Designing a minibinder against a ComFB family protein

A loop phenylalanine stands out in this site on the target, a bacterial late competence development ComFB family protein. Nearby, helices present small hydrophobic side chains bordered by lysines and an arginine.

Target sequence: MKLKNYMEDAVHDTLTEMLGKRSNLCKCSRCKLDIMAFALNHLPPKYVVTDKGHTYTRVAEMAQQFNADLVVAISKGLKHVGKNPRHDLA

Starting minibinder, 87 residues: SRKKYFALAKELNKLFIDFVLEADDDDDEDDVAEALANATRYVAKGKNPKAFVDALKKQEKKLKNPKAKKIVKKMLKVFDKLIKYLQ

The two are predicted to dock like this:
């Protein structure tokens, strides 16, 4: 059993879909993580107890049906990171 | 049945993603995005979004980006179906 904030999976899956729709957005691991962190910090957490992640599908479906806030938070993260990307800070 | 309601709600979410990706930080696009989010929140709660949809119709006319405008027009059609279903 593991304690998990299910919004991490919801944000990851939605960001992946959004990045797949636009070729002009940076898809590197650093930018993705920066966008996810921004979005997660603007969303209420949804902690669940899982047995190796087998319950995430139901929560993800509910989040997709009801979650304009998820899309808005990710969009703000896309714009925030896009203005000051941190991929390869030197 | 509830199947039609959930299918329309899924369509709204897909269209909202498309709109958000097409928008480019214009003040009119920000106003439309907030109205879309509010209407979508009402639909998610099973509430009638009509007031937000009426405001959205006026704000859609101010949009200059033709791709974003087309997406909003599609969303308005889905909202009209949902309003009839919720009545």

Initially, binder helix 1 lays F16, I17, V20 and L21 against a target surface that includes M18, A68, V71 and V72. Each design edits the baseline, meaning the best binder so far, and is compared with it. All structures and binding changes here come from a computer model's assessment of each variant, and none is measured.

1. What does V43L do in binder helix 2? It is predicted to be neutral. Neither valine nor the larger leucine keeps steady contact with the target, so the extra bulk seems to offer little. The baseline stays.

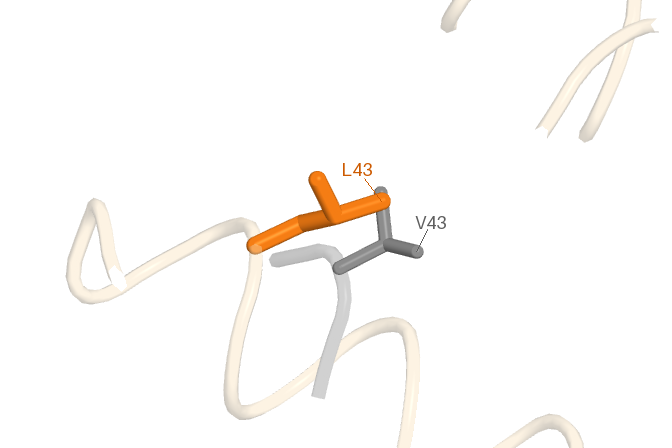
V43L, with the old side chain gray and the new one orange; target residues, blue in close-ups, are too distant to appear. Here and below, any dashes link polar atoms that lie close in one sampled model; the discussion ignores those that don't recur across predictions.

2. How do K14R, E22Y and A37L fare together? The combination is predicted to be strongly deleterious. Binder K14 originally grazes target E17 and K21, binder E22 target R22, and binder A37 target A68. The variant cannot be placed reliably, so crowding by the larger side chains is only a guess.

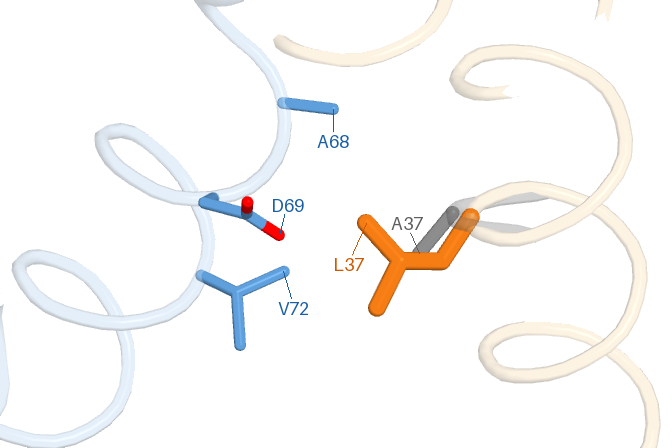
A37L beside target A68, D69 and V72.

3. What about A9M, F16K and L21V in helix 1? They are predicted to be highly deleterious. Baseline F16 covers target A68, V71 and V72, and binder L21 meets target M18, K21 and R22. No dependable pose remains. Putting a charge on a hydrophobic patch is a plausible cause, though it is not isolated.

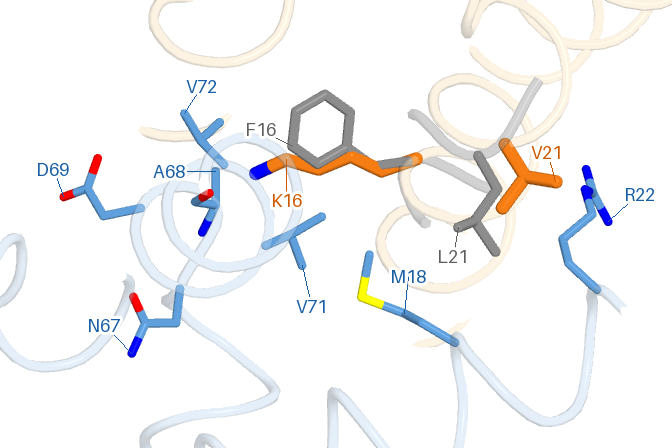
L21V and F16K overlaid on the earlier pose, with target M18, R22, A68, V71 and V72.

4. What follows from N13D, E22R and R41Q? The effect is predicted to be severely deleterious. Beforehand, binder N13 brushes target F66, binder E22 brushes target R22, and binder R41 forms a salt bridge with target D69. The variant's placement is too uncertain to show which edit matters.

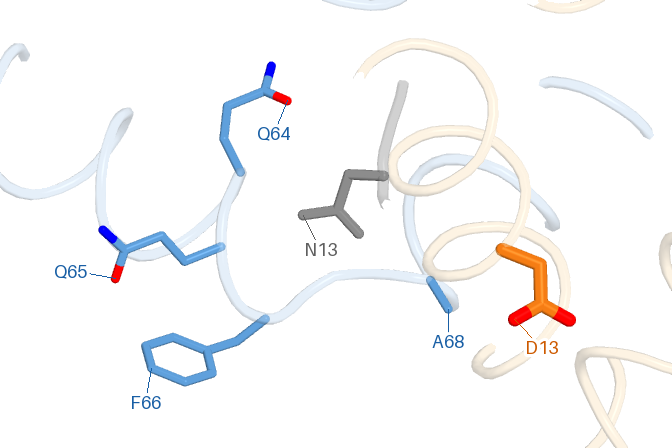
N13D overlaid on the earlier pose, near target Q64, Q65, F66 and A68.

5. And R41Q alone? This edit is predicted to be beneficial, and it joins the baseline. The helix 2 glutamine gives up the bridge to target D69. Elsewhere, binder D26 and E29 replace D25 as partners of target K79, and E29 hydrogen-bonds to target S75, suggesting an indirect gain. The previous loss therefore probably involves N13D, E22R or both.

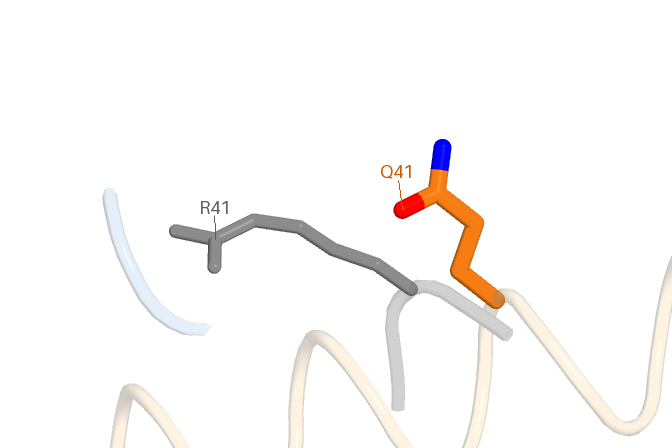
R41Q, with the old binder overlaid on the new pose.

6. How does I71Y in helix 4 affect binding? It is predicted to be deleterious. Neither side chain holds a target contact, yet the pose shifts. Binder Q41 gains a hydrogen bond to target D69, while binder F6, L12 and D26 lose target Q64, F66 and K79, respectively. Tyrosine may disturb the binder's own packing.

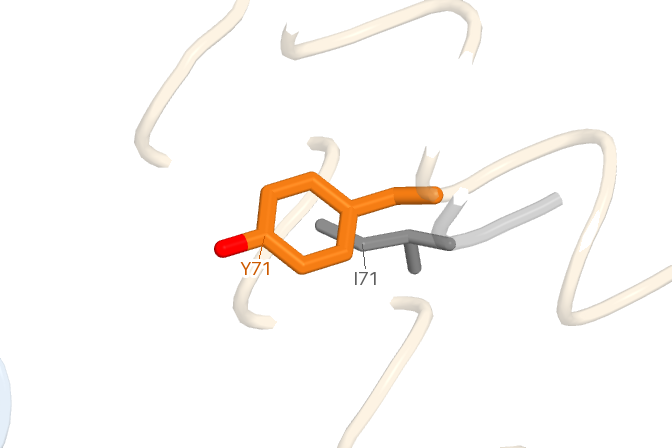
I71Y, with no target residue near enough to draw.

7. What happens with L12I, D30Y and L36V? The set is predicted to be deleterious. Binder position 30 trades a salt bridge with target K76 for packing against it. Binder V36 still touches target F66, but I12 and T40 do not. Both the missing charge pair and the looser grip on the ring could contribute.

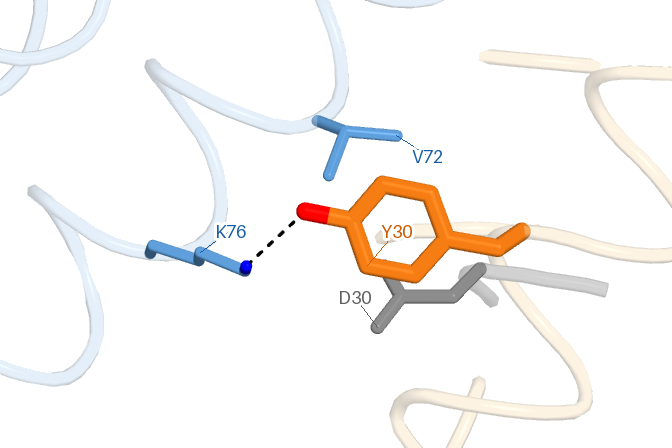
D30Y beside target V72 and K76.

8. Where do F6M, N13D and I17M lead? This design is predicted to be strongly deleterious. In the baseline, binder F6 rests on target Q64, and binder I17 on target T14, M18, K21 and V71. Binder N13 hydrogen-bonds to the backbone of target Q65 and N67. The variant has no trustworthy pose, perhaps because aspartate cannot donate hydrogen bonds as asparagine does.

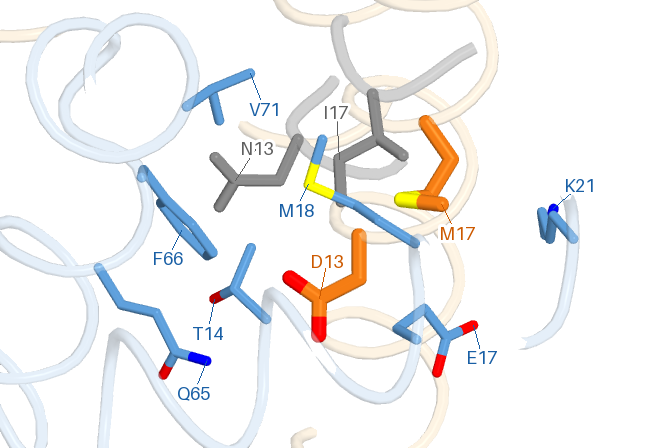
I17M and N13D with target T14, M18, K21, Q65, F66 and V71.

9. What comes of L12N, V20L and L21F? Together they are predicted to be highly deleterious. The original binder residues fit against the target: L12 on F66, V20 on V71 and S75, and L21 on M18, K21 and R22. Added polarity or bulk may spoil that fit, but no reliable complex emerges to show how.

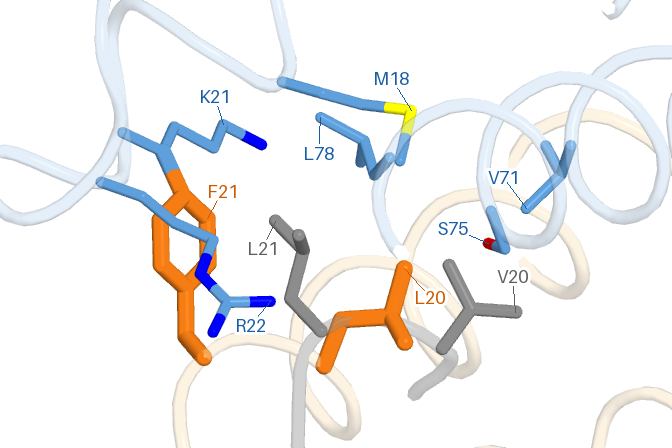
L21F and V20L with target M18, K21, R22, V71, S75 and L78.

10. How does helix 2 take D27K, E29Q and T40M? They are predicted to be beneficial, and all carry forward. Binder Q29 keeps the hydrogen bond to target S75 but drops the salt bridge to target K79, which gains a backbone hydrogen bond with binder D24. Binder M40, like the threonine before it, lies against target F66, while position 27 stays without a steady partner. Methionine may suit the ring better, though no edit earns individual credit.

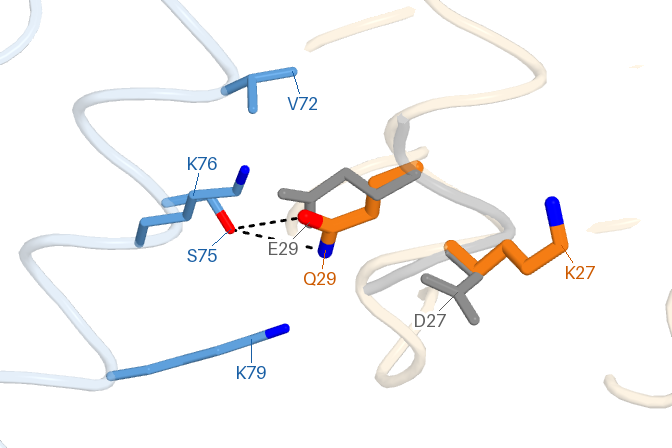
E29Q and D27K with target V72, S75, K76 and K79.

11. What is the effect of Y5W, I17M and Q41R? It is predicted to be deleterious. Binder M17 adds target E17 and M18 to isoleucine's contacts with target K21 and V71, and binder D18 settles against that lysine. Positions 5 and 41 have no lasting contact before or after. These contacts do not explain the loss.

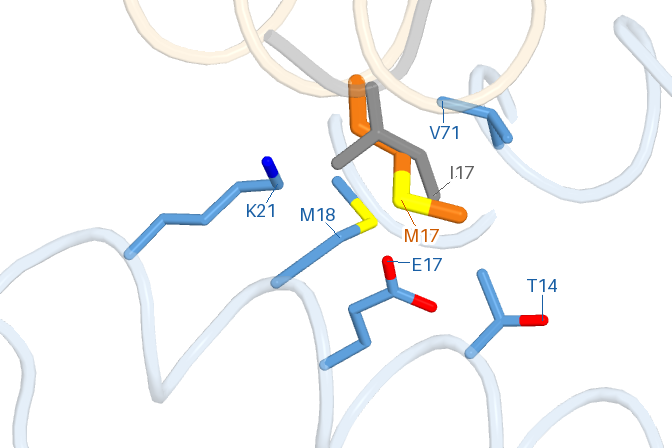
I17M among target T14, E17, M18, K21 and V71.

12. What if Y5W and I17M come with E34Y instead? The result is predicted to be strongly deleterious. Binder M17 spreads as before, and W5 and Y34 hold no target contact. Binder L12 loses target F66, and binder D24 its backbone bond to target K79, which may account for the larger drop.

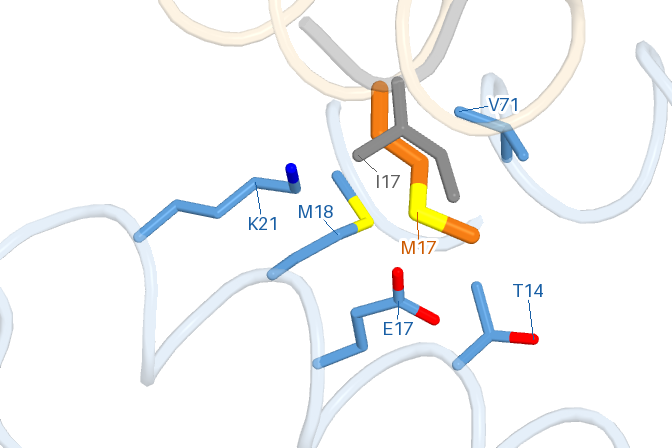
I17M with target T14, E17, M18, K21 and V71.

13. How about E34Y, Q41R and L82F? This trio is predicted to be beneficial and becomes the baseline, restoring R41. None of these positions, in helices 2 and 4, steadily touches the target before or after. However, binder R2 gains a salt bridge with target E61, and binder Y5 both hydrogen-bonds to and leans on target Q65. The edits may act by adjusting how helix 1 sits.

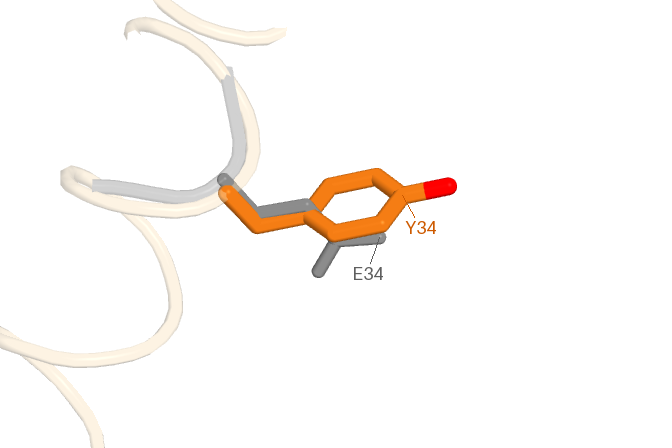
E34Y, with no target residue close enough to show.

14. What do F6H, N13L and I17H bring? They are predicted to be severely deleterious. Histidines replace binder side chains that lie on target Q64 and on the patch around target M18 and V71. Leucine's side chain cannot reproduce the bonds from binder N13 to the target backbone. Any of these could explain why no convincing pose is found.

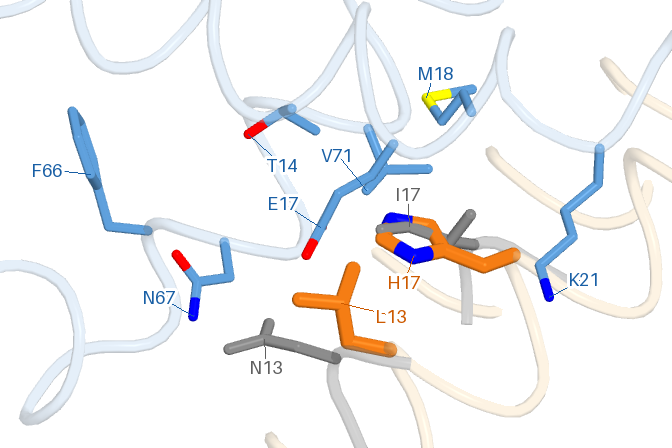
I17H and N13L with target E17, M18, K21, F66, N67 and V71.

15. How do R2V, Y5I and A37G turn out? The design is predicted to be deleterious. Binder V2 loses the bridge to target E61, and binder I5 loses tyrosine's hold on target Q65 and the F66 backbone. Binder N13 also loses its backbone bonds, although binder F16 now reaches target F66 and position 37 still skims it. The lost polar contacts are a likely cause.

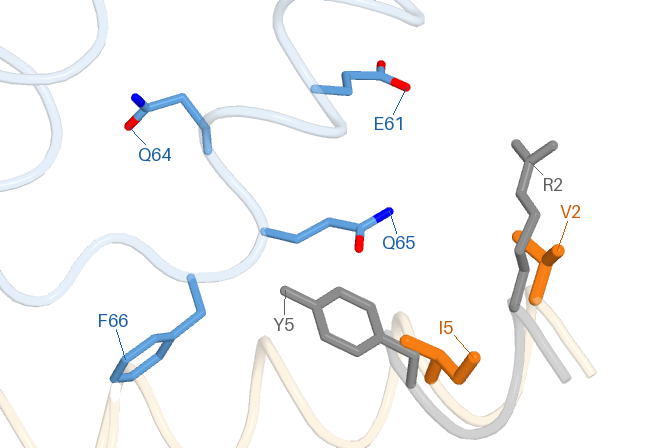
Y5I and R2V with target E61, Q64, Q65 and F66.

16. What does F16D do by itself? It is predicted to be strongly deleterious. Phenylalanine covers target A68, V71 and V72, whereas aspartate touches target F66 and V71. Binder I17 picks up target T14, but binder Y5 and N13 lose hydrogen bonds to the target loop. A charge is probably costly against this hydrophobic patch.

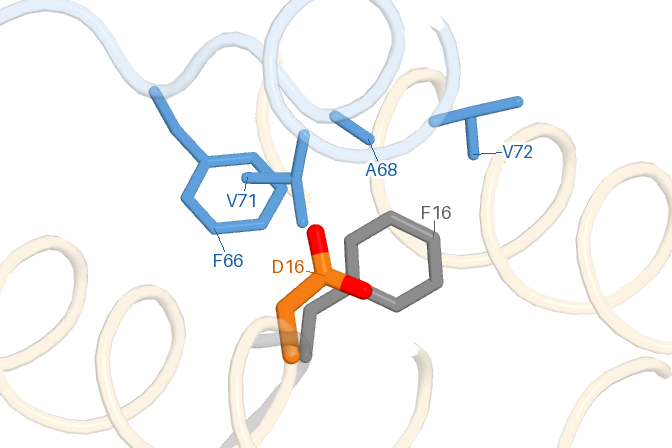
F16D beside target F66, A68, V71 and V72.

17. And A9S, F16Q and E22R? Their net effect is predicted to be neutral, so the baseline stands. Binder Q16 still contacts target A68 and V71 and hydrogen-bonds to the A68 backbone, while binder S9 adds a bond to the target F66 backbone. Against that, E22R turns a salt bridge with target R22 into a meeting of like charges, and binder R2 and Y5 release target E61 and Q65. Gains and losses may cancel.

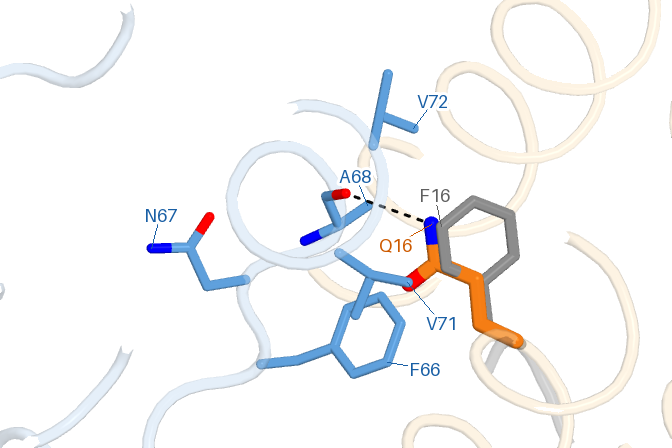
F16Q with target F66, N67, A68, V71 and V72.

18. What results from D24S, Q29E and Y34F? These edits are predicted to be highly deleterious. Binder S24 loses the backbone bond to target K79, binder E29 loses target S75, and position 34 remains out of contact. The pose shifts, bringing binder N13 and M40 onto target N67 and A68 but parting binder R2 and Y5 from target E61 and Q65. Glutamate at 29 bonds to target S75 in an earlier baseline, so context probably matters.

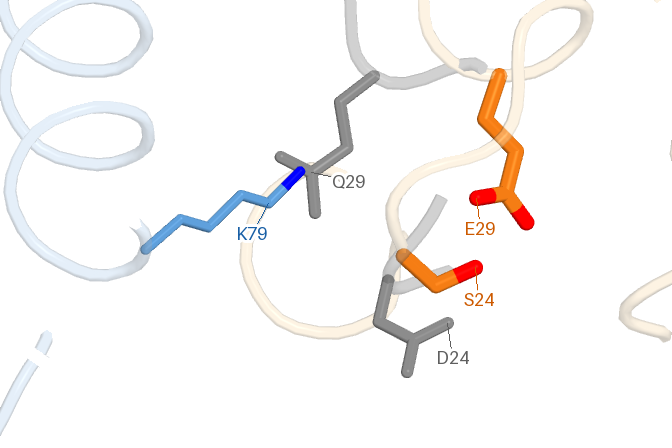
Q29E and D24S with target K79, the old binder overlaid on the new pose.

19. How does the binder respond to N13I, L21F and Q29T? The change is predicted to be strongly deleterious. It removes the binder amides that bond to the target loop backbone and S75, and enlarges the side chain facing target M18, K21 and R22. With no credible pose, their separate effects remain unclear.

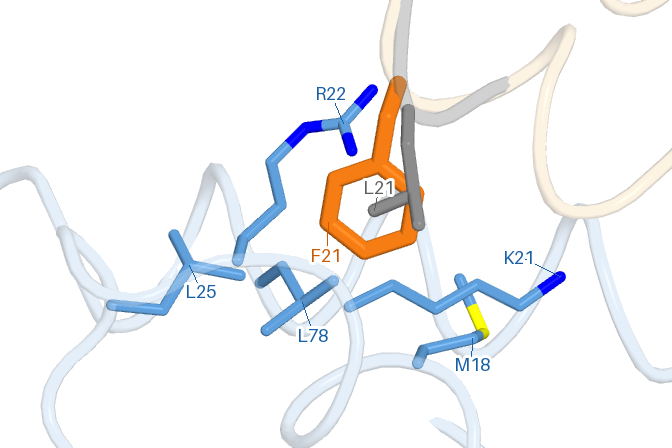
L21F overlaid on the earlier pose, with target M18, K21, R22, L25 and L78.

The best overall is design 13, which differs from the start by D27K, E29Q, E34Y, T40M and L82F. Together these are predicted to be strongly beneficial, and the interface is modelled with confidence.

Final sequence: SRKKYFALAKELNKLFIDFVLEADDDKDQDDVAYALANAMRYVAKGKNPKAFVDALKKQEKKLKNPKAKKIVKKMLKVFDKFIKYLQ

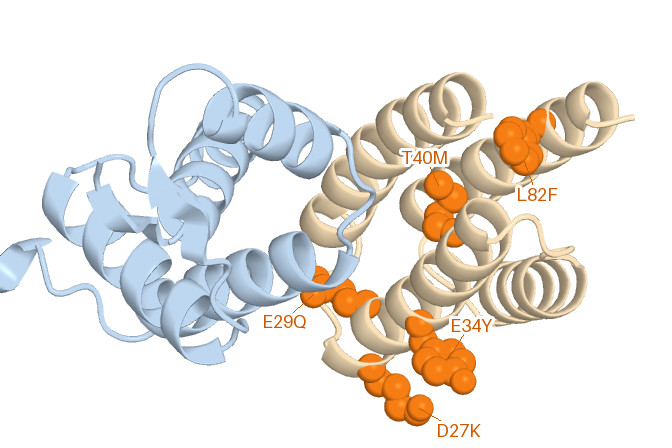
The final complex, with the target pale blue, the binder pale orange and side chains that differ from the start as orange spheres.

The predictions favor a hydrophobic face on binder helix 1, with F16, I17, V20 and L21 covering the target around M18, A68, V71 and V72. Binder A9, L12, L36 and M40 surround target F66, and binder F6 rests on target Q64. At binder position 13 they favor asparagine, which bonds to the target loop backbone. Every design replacing it fares far worse, although none tests that edit alone.

Around the rim, the favored design pairs binder D18, E22, D26 and D30 with target K21, R22, K79 and K76, respectively, and binder R2 with target E61. Hydrogen bonds link binder Y5, D24 and Q29 to target Q65, K79 and S75.

The predictions argue against a charge at binder position 16, though uncharged glutamine is tolerated in one combination. They also disfavor tyrosine at binder position 71 and, on the evidence of combined edits only, replacing binder Y5, L12, I17 or L21.